Mutating a minibinder against 6-phosphogluconolactonase

The target was 6-phosphogluconolactonase from Lactiplantibacillus plantarum.

Target sequence: MQEDHIHEMTMENYSIFNQQIEDAGGLDLMLLGLGSDGHFCGNMPLVTKFESLSYEAEITEEYPWYGVFADIYKAYDQPVARSSVTMGPLSVLKAKEVLLIVSGASKAEALDRLSNGPITEEFPASVLRLHSNITVIADEDALQLID

Starting binder sequence: GESPKENVDRVVESIAKILEKKGKSKANLGYQIFNDGDEDSEISDDDIKYIISLIKKLSSKDKKIREKAKKDLKEAFYYLIKKGKIVKLIKLKN

Modelled complex:
């Protein structure tokens, strides 16, 4: 029987989610992906604050991926979500280990920018370079801009 | 040069080492991926859930379950990153 696992973050619990994790002994491993625009989790460029814990992130038409996102909701005959809950950068940085999985040629520029670019809220994943225990697993296509 | 399998092996052994320190308690695992609709993305929610299920087994009290989970996790990473493509571990700080 699996007895101890991280509860899913929901619209109902996000405000206390970090405390629930700490009460359970802290987050040992956080598994992430990398967005082509530098987002991770729901932390989007230009609206992300690096000091944020878990929060409700607004989804707007300004994002280049919005059309694809909206089409998914329309395909399931659901109203397009106007927000999602996310772990903020500070919440992720509190994990003991971070594992970032990056695959595909479409991620090569983002991975290069993560590795070599400035740490800026304009590219949210850049904050992950501050984590002392981050490991990136990437395929050859994603690595094509990195020696 | 470096072997892709050696890189995956090191990552899996590192994860296993962390989780073995938990002893009888279970590790707290998180994931959150917000897909941007990129057609080249190869990490689905189902793939992530499978990886998480294997990682949870690395803290099992049963050594046979732990060793099988390590093998399966190595294979999952090989498959997830297109079967034997080079895996690189990048330490991003310092």
């Amino acid at each position: 029987m699996q007895e101890d696992h991280i509860h899913e973050m929901t619209m109902e619990n996000y405000s206390i989610f970090n405390q629930q994790i700490e009460d359970a002994g802290g987050l040992d491993l956080m598994l992430l992906g990398l967005g082509s625009d530098g987002h991770f989790c729901g932390n989007m460029p230009l609206v992300t604050k690096f000091e944020s814990l878990s929060y409700e992130a607004e989804i707007t038409e300004e994002y280049p991926w919005y059309g694809v996102f909206a089409d998914i909701y329309k395909a399931y005959d659901q109203p397009v979500a106007r927000s999602s809950v996310t772990m903020g950068p500070l919440s992720v940085l509190k994990a003991k280990e971070v594992l970032l999985i990056v695959s595909g040629a479409s991620k090569a520029e983002a991975l290069d920018r993560l590795s070599n670019g400035p740490i800026t809220e304009e590219f949210p994943a850049s904050v992950l370079r501050l984590h002392s225990n981050i490991t990136v697993i990437a395929d050859e296509d994603a690595l094509q801009l990195i020696d | 040069g470096e072997s892709p399998k050696e890189n995956v092996d090191r990552v899996v052994e590192s994860i296993a080492k962390i989780l073995e320190k938990k002893g009888k308690s279970k590790a707290n695992l998180g994931y959150q991926i917000f897909n941007d609709g990129d057609e080249d993305s190869e990490i689905s929610d189902d793939d992530i859930k499978y990886i998480i299920s294997l990682i949870k087994k690395l803290s099992s009290k049963d050594k046979k379950i732990r060793e099988k989970a390590k093998k399966d996790l190595k294979e999952a990473f090989y498959y997830l990153i297109k079967k034997g493509k080079i895996v690189k571990l990048i330490k991003l700080k310092n």

Every structure and binding outcome described here was computed rather than measured.

When introduced together into the starting binder, p.Asp38Leu and p.Ile90Leu impaired predicted binding. Asp38, in a loop, had hydrogen-bonded to target Ser106 and rested against target Lys107, while Ile90, in the second strand, had lain against target Val136. The variant could not be placed reliably on the target. A leucine side chain cannot form hydrogen bonds, which may have mattered at position 38, but the two mutations were not separated. The starting design remained the incumbent.

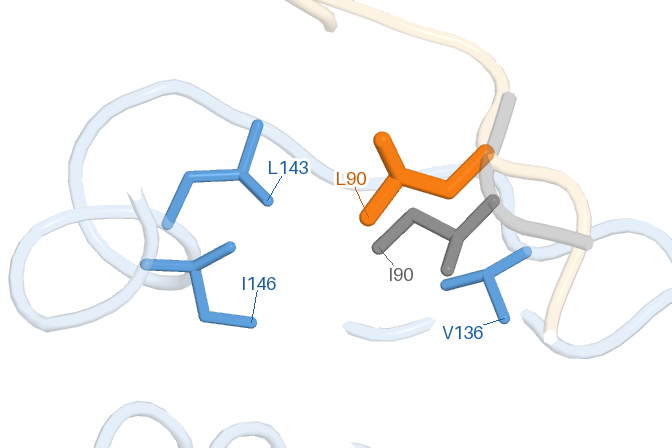
Binder mutation p.Ile90Leu is shown with target Val136, Leu143 and Ile146, with the old side chain gray, the new one orange and target residues blue. Only one of the repeated predictions is pictured each time, with dashes for its possible hydrogen bonds; only those that persist from model to model count as bonds in the text.

The second step paired p.Leu29Tyr with p.Asp36Asn, and the predicted consequence was weakened binding. Binder Leu29, in the first strand, had touched the target's own Leu29. Loop residue Asp36 had formed a salt bridge with target Lys107 and a hydrogen bond to the backbone of target Ser36. No dependable complex emerged, so the larger ring and the lost charge were both possible causes. Neither mutation was kept.

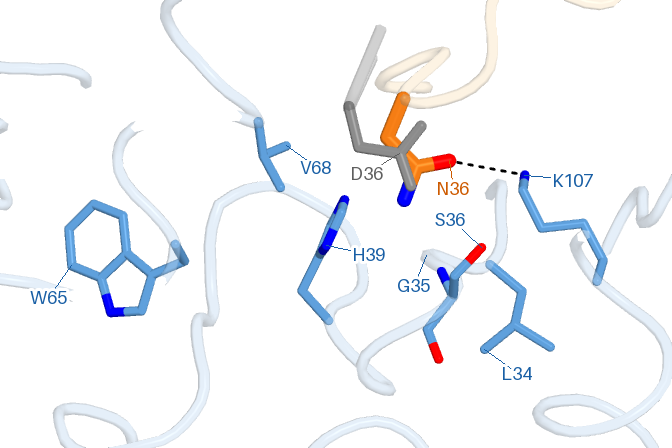
Binder mutation p.Asp36Asn is shown with target Ser36, His39, Trp65 and Lys107.

For binding to the target, p.Lys22Glu was predicted to be beneficial. Lys22, in a loop, had formed a salt bridge with target Asp28 but also sat near the like charge of target Lys96. Glu22 made no lasting contact. Instead, binder Lys21 took over both the salt bridge and the proximity to Lys96, and binder Ile18 gained contact with Lys96. Any benefit may thus have been indirect, since the charge pairing had merely moved. This variant became the incumbent.

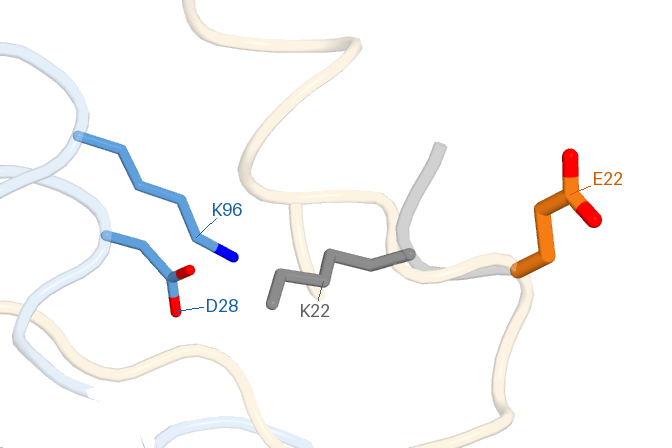
Binder mutation p.Lys22Glu is shown with target Asp28 and Lys96.

Our calculations indicated that p.Glu42Tyr with p.Lys56Thr disfavored complex formation. In its loop, Tyr42 kept the backbone hydrogen bond to target Ser103 and leaned on target Asp139, removing a negative charge from beside Asp139 and Asp141. In the second helix, however, Lys56 had touched target Glu3, Ile6 and Glu8, forming a salt bridge with the last, whereas the short, neutral Thr56 reached only target His5. That loss plausibly outweighed any relief at position 42. The incumbent stood.

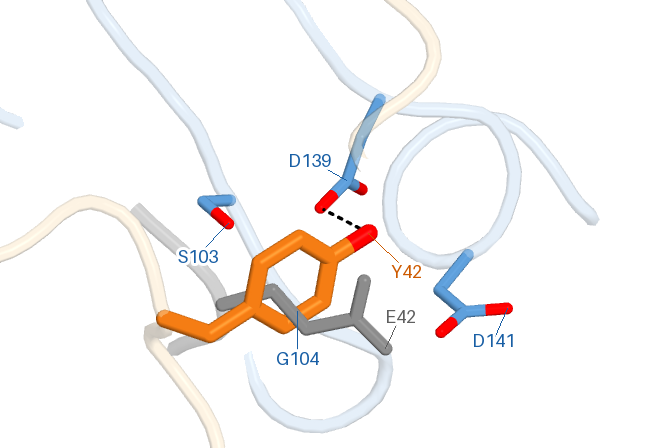
Binder mutation p.Glu42Tyr is shown with target Ser103, Asp139 and Asp141.

The variant combining p.Gly30Phe, p.Asp38Asn and p.Glu42Lys showed a gain in predicted affinity. Gly30, in the first strand, had offered only backbone hydrogen bonds to target Leu29 and Leu31. Phe30 kept these and set its ring among target Met9, Leu27, Met30, Leu32, Cys41 and Met87, a largely hydrophobic group. Asn38 preserved the hydrogen bond to target Ser106. Lys42 replaced a repulsion with a salt bridge to target Asp141. Both the added packing and the charge reversal were plausible contributors, though neither was tested alone. All three mutations were carried forward.

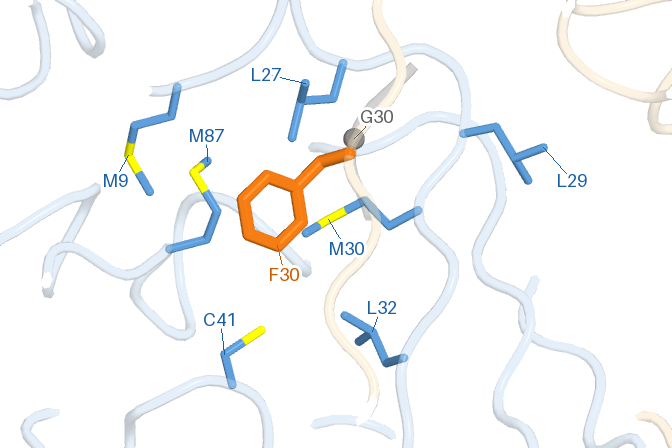
Binder mutation p.Gly30Phe is shown with target Met9, Leu27, Met30, Leu32, Cys41 and Met87.

The binder was next changed by p.Leu19Met and p.Ser59Gly, with essentially no net effect on modelled binding. In the first helix, Met19 retained leucine's hydrophobic contact with target Leu29, though not that with Asp28. In the second helix, Ser59 had only grazed target His5, so glycine apparently had little to lose. The incumbent was retained.

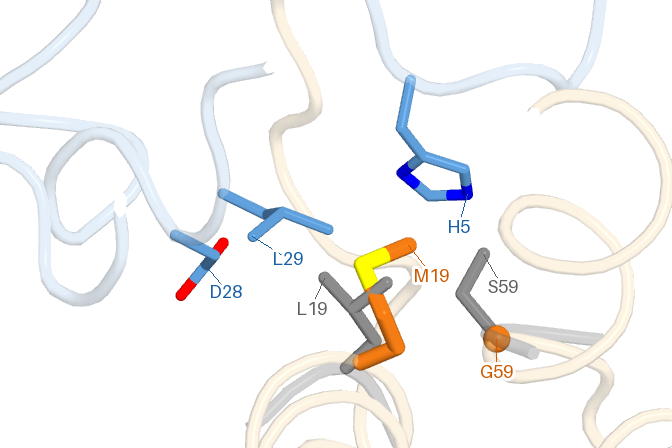
Binder mutations p.Leu19Met and p.Ser59Gly are shown with target His5, Asp28 and Leu29.

When introduced together, p.Ala27His, p.Ser41Phe and p.Leu92Phe severely impaired predicted binding. Ala27, in the first strand, had paired with the backbone of target His5. Among the loop residues, Ser41 had hydrogen-bonded to target Ser103, and Leu92 had nestled against target Leu114, Ile134 and Val136. Each replacement brought in a bulky ring, and Phe41 also removed a hydroxyl. Crowding was conceivable, but without a credible model of the complex no single site could be blamed. The variant was discarded.

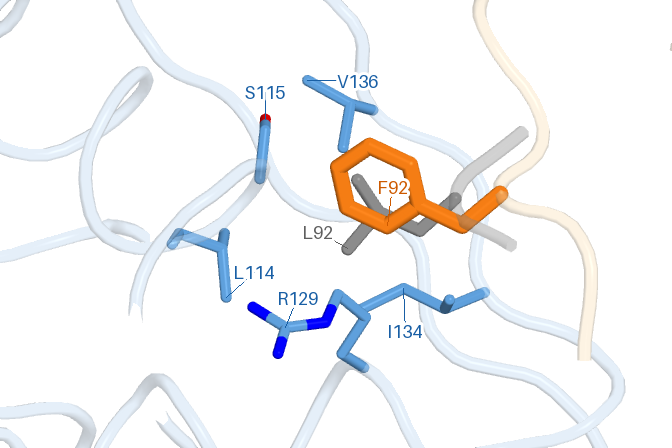
Binder mutation p.Leu92Phe is shown with target Leu114, Arg129, Ile134 and Val136.

The predicted consequence of p.Lys57Val with p.Leu89Met was preserved binding. Position 57, in the second helix, made no persistent target contact with either side chain. In the second strand, Met89 gave up leucine's contact with target Thr135 but stayed against Ile137, which a flexible hydrophobic side chain could evidently reach. The incumbent did not change.

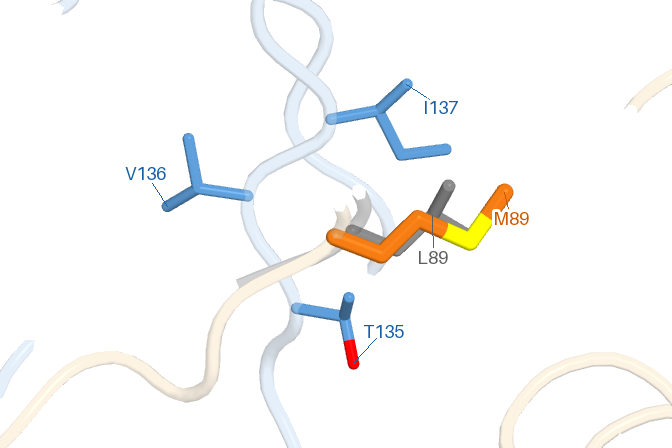
Binder mutation p.Leu89Met is shown with target Thr135, Val136 and Ile137.

For modelled binding, the combination of p.Gln32Glu, p.Ser59Leu and p.Leu89Ile was strongly detrimental. Glu32, in the first strand, kept glutamine's backbone bonds to target Leu31 and Gly33 and its contact with Cys41. Leu59 lost a faint contact with target His5, and Ile89 touched target Ile137 but no longer Thr135. Binder Lys21 also lost its salt bridge to target Asp28. These modest changes did not explain so large a drop, although placing a charge in sheltered surroundings at position 32 might have been costly. None of the mutations was kept.

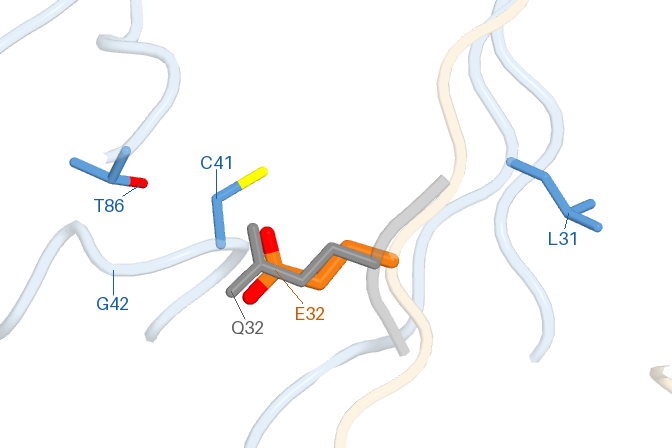
Binder mutation p.Gln32Glu is shown with target Leu31, Cys41, Gly42 and Thr86.

Our calculations indicated that p.Ile33Gln with p.Asp40Thr, both in a loop, disfavored complex formation. Ile33 had lain against target Leu31, Leu32 and Gly33, whereas the polar Gln33 only brushed target Tyr76. Asp40 had hydrogen-bonded to the backbone of target Ala105 and Ser106 and to the Ser106 side chain, a site well suited to a carboxylate. Thr40 merely skimmed target Ser103 and Gly104. Either loss could have accounted for the result, and the incumbent stood.

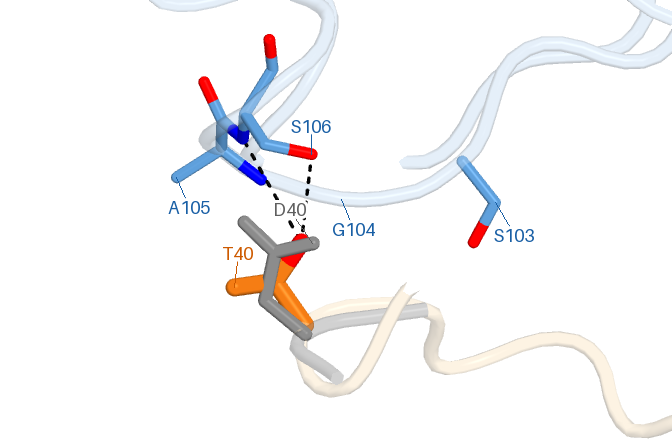
Binder mutation p.Asp40Thr is shown with target Ser103, Gly104, Ala105 and Ser106.

The variant carrying p.Ala27Val and p.Ile90Phe showed a gain in computed affinity. Val27 kept the backbone pairing with target His5 and extended it to His7, in keeping with valine's preference for strands. Phe90 held the backbone bond to target Val136, and its ring touched both Val136 and Leu143, where isoleucine had been touching only Leu143. Either or both of the binder's strands may therefore have fitted better. This variant became the incumbent.

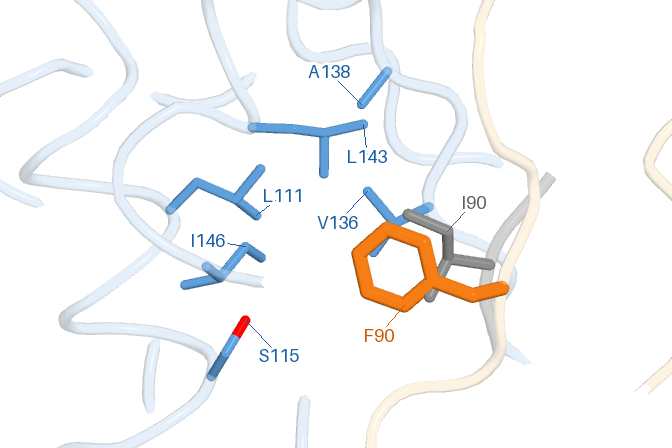
Binder mutation p.Ile90Phe is shown with target Leu111, Val136, Leu143 and Ile146.

The binder was then changed by p.Leu29Ile alone, with no appreciable effect on predicted binding. Like leucine, Ile29 paired with the backbone of target His7 and Met9 and touched target Leu29. The two aliphatic isomers seemed interchangeable here, and the mutation was not adopted.

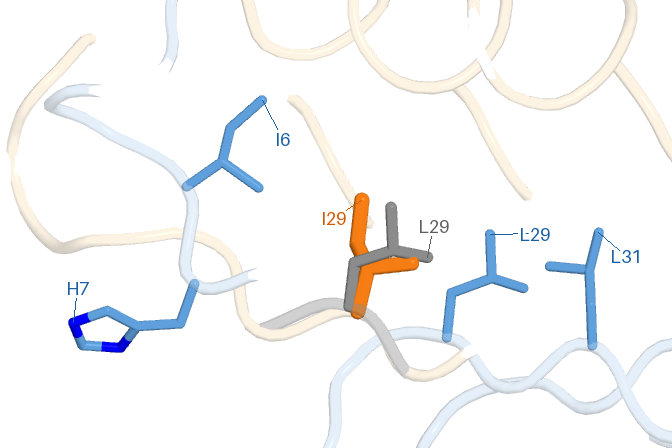
Binder mutation p.Leu29Ile is shown with target Ile6, His7, Leu29 and Leu31.

When introduced together, p.Leu29Ile, p.Val87Ser and p.Lys88Arg had little effect on predicted binding. Ile29 now made only glancing contacts. In the second strand, Ser87 lost valine's contact with target Leu143 but added a hydrogen bond to the backbone of target Glu140, while Arg88 touched Leu143 as lysine had. Both positions kept their backbone bonds to target Ala138, which perhaps mattered more than their side chains. The incumbent was retained.

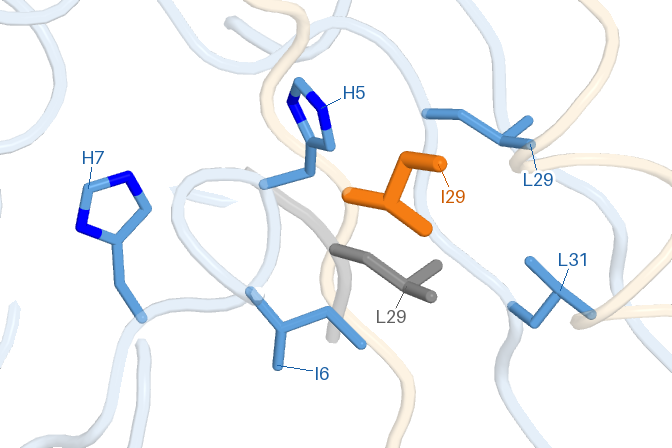
Binder mutation p.Leu29Ile is shown with target His5, Ile6, His7, Leu29 and Leu31.

The predicted consequence of p.Ile18Pro was weakened binding. Ile18, in the first helix, had rested against target Asp28, Lys96 and Glu97, whereas Pro18 scarcely reached Glu97. Binder Ile15 and Leu19 also lost contact with target Leu29. Proline cannot donate a backbone hydrogen bond, so it probably distorted the helix and displaced these neighbors. The mutation was rejected.

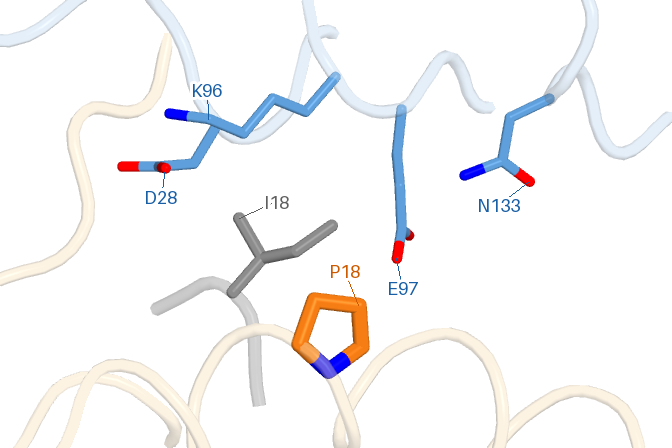
Binder mutation p.Ile18Pro is shown with target Asp28, Lys96 and Glu97.

For computed binding, p.Glu22Lys with p.Leu29Ile was roughly neutral. Ile29 only lightly touched target Leu29. The restored Lys22, like Glu22, made no stable contact and did not recover its original salt bridge. The earlier advantage of glutamate therefore appeared to depend on the surrounding design. The incumbent stayed in place.

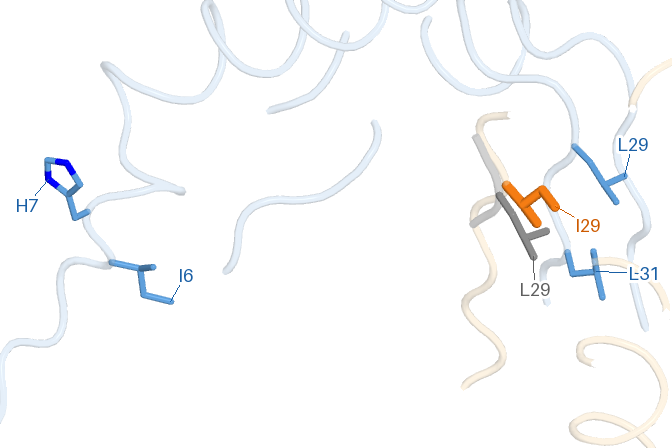
Binder mutation p.Leu29Ile is shown with target Ile6, His7, Leu29 and Leu31.

Our calculations indicated that p.Ile43Gln with p.Leu89Tyr strongly disfavored complex formation. Ile43, in a loop, had lain against target Ser103, and Leu89 against target Ile137. Both aliphatic side chains gave way to more polar ones, and tyrosine added bulk. No trustworthy arrangement of the complex was found, leaving the cause unresolved, and the variant was dropped.

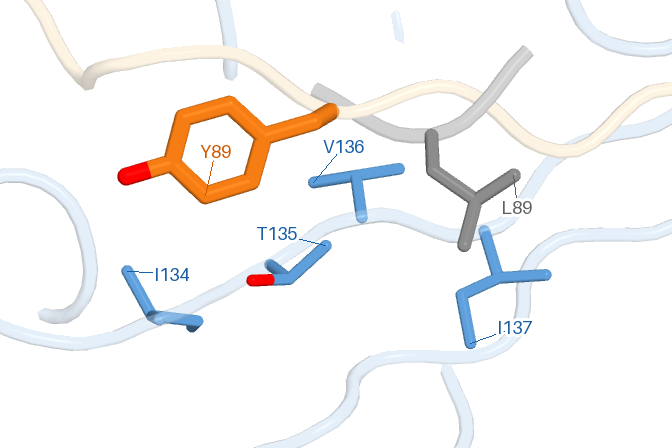
Binder mutation p.Leu89Tyr, overlaid on the incumbent's pose, is shown with target Ile134, Thr135, Val136 and Ile137.

The best design overall carried p.Lys22Glu, p.Ala27Val, p.Gly30Phe, p.Asp38Asn, p.Glu42Lys and p.Ile90Phe. It was predicted to bind far better than the starting design, through a confidently modelled interface.

Final binder sequence: GESPKENVDRVVESIAKILEKEGKSKVNLFYQIFNDGNEDSKISDDDIKYIISLIKKLSSKDKKIREKAKKDLKEAFYYLIKKGKIVKLFKLKN

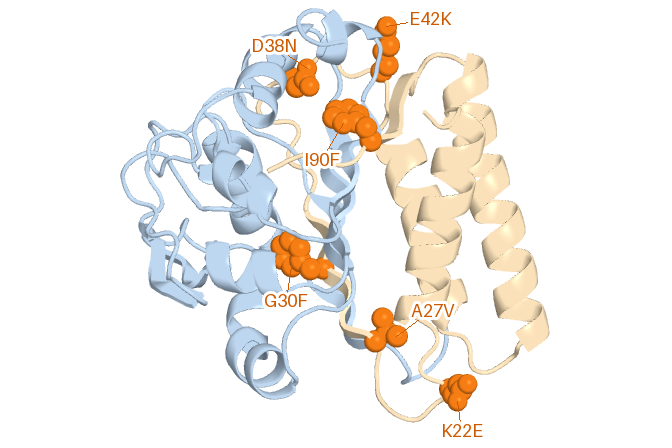
The final complex is shown with the target pale blue, the binder pale orange and the side chains that differ from the start as orange spheres.

The predictions favored a binder anchored by two strands. Binder positions 27 to 32 paired with the target backbone from His5 to Met9 and from Asp28 to Leu31, and positions 87 to 90 paired with target Val136 and Ala138. The preferred side chains were valine at 27, leucine or isoleucine at 29, phenylalanine at 30 and 90, and leucine or methionine at 89, with leucine just beyond at 92. Hydrophobic residues at binder positions 15, 18 and 19 covered the region around target Leu29 and Glu97. Polar contacts completed the interface: binder Asn38, Asp40 and Ser41 hydrogen-bonded to target Ser103 through Ser106, while binder Lys21, Asp36, Lys42 and Lys56 met the opposite charges of target Asp28, Lys107, Asp141 and Glu8, respectively.

The predictions argued most directly against proline at binder position 18. Because the other unfavorable mutations came in groups, they gave more tentative reasons to avoid rings at 29, 41, 89 and 92, histidine at 27, a negative charge at 32, polar replacements for Ile33 and Ile43, and loss of the hydrogen-bonding or charged groups at 36, 38, 40 and 56.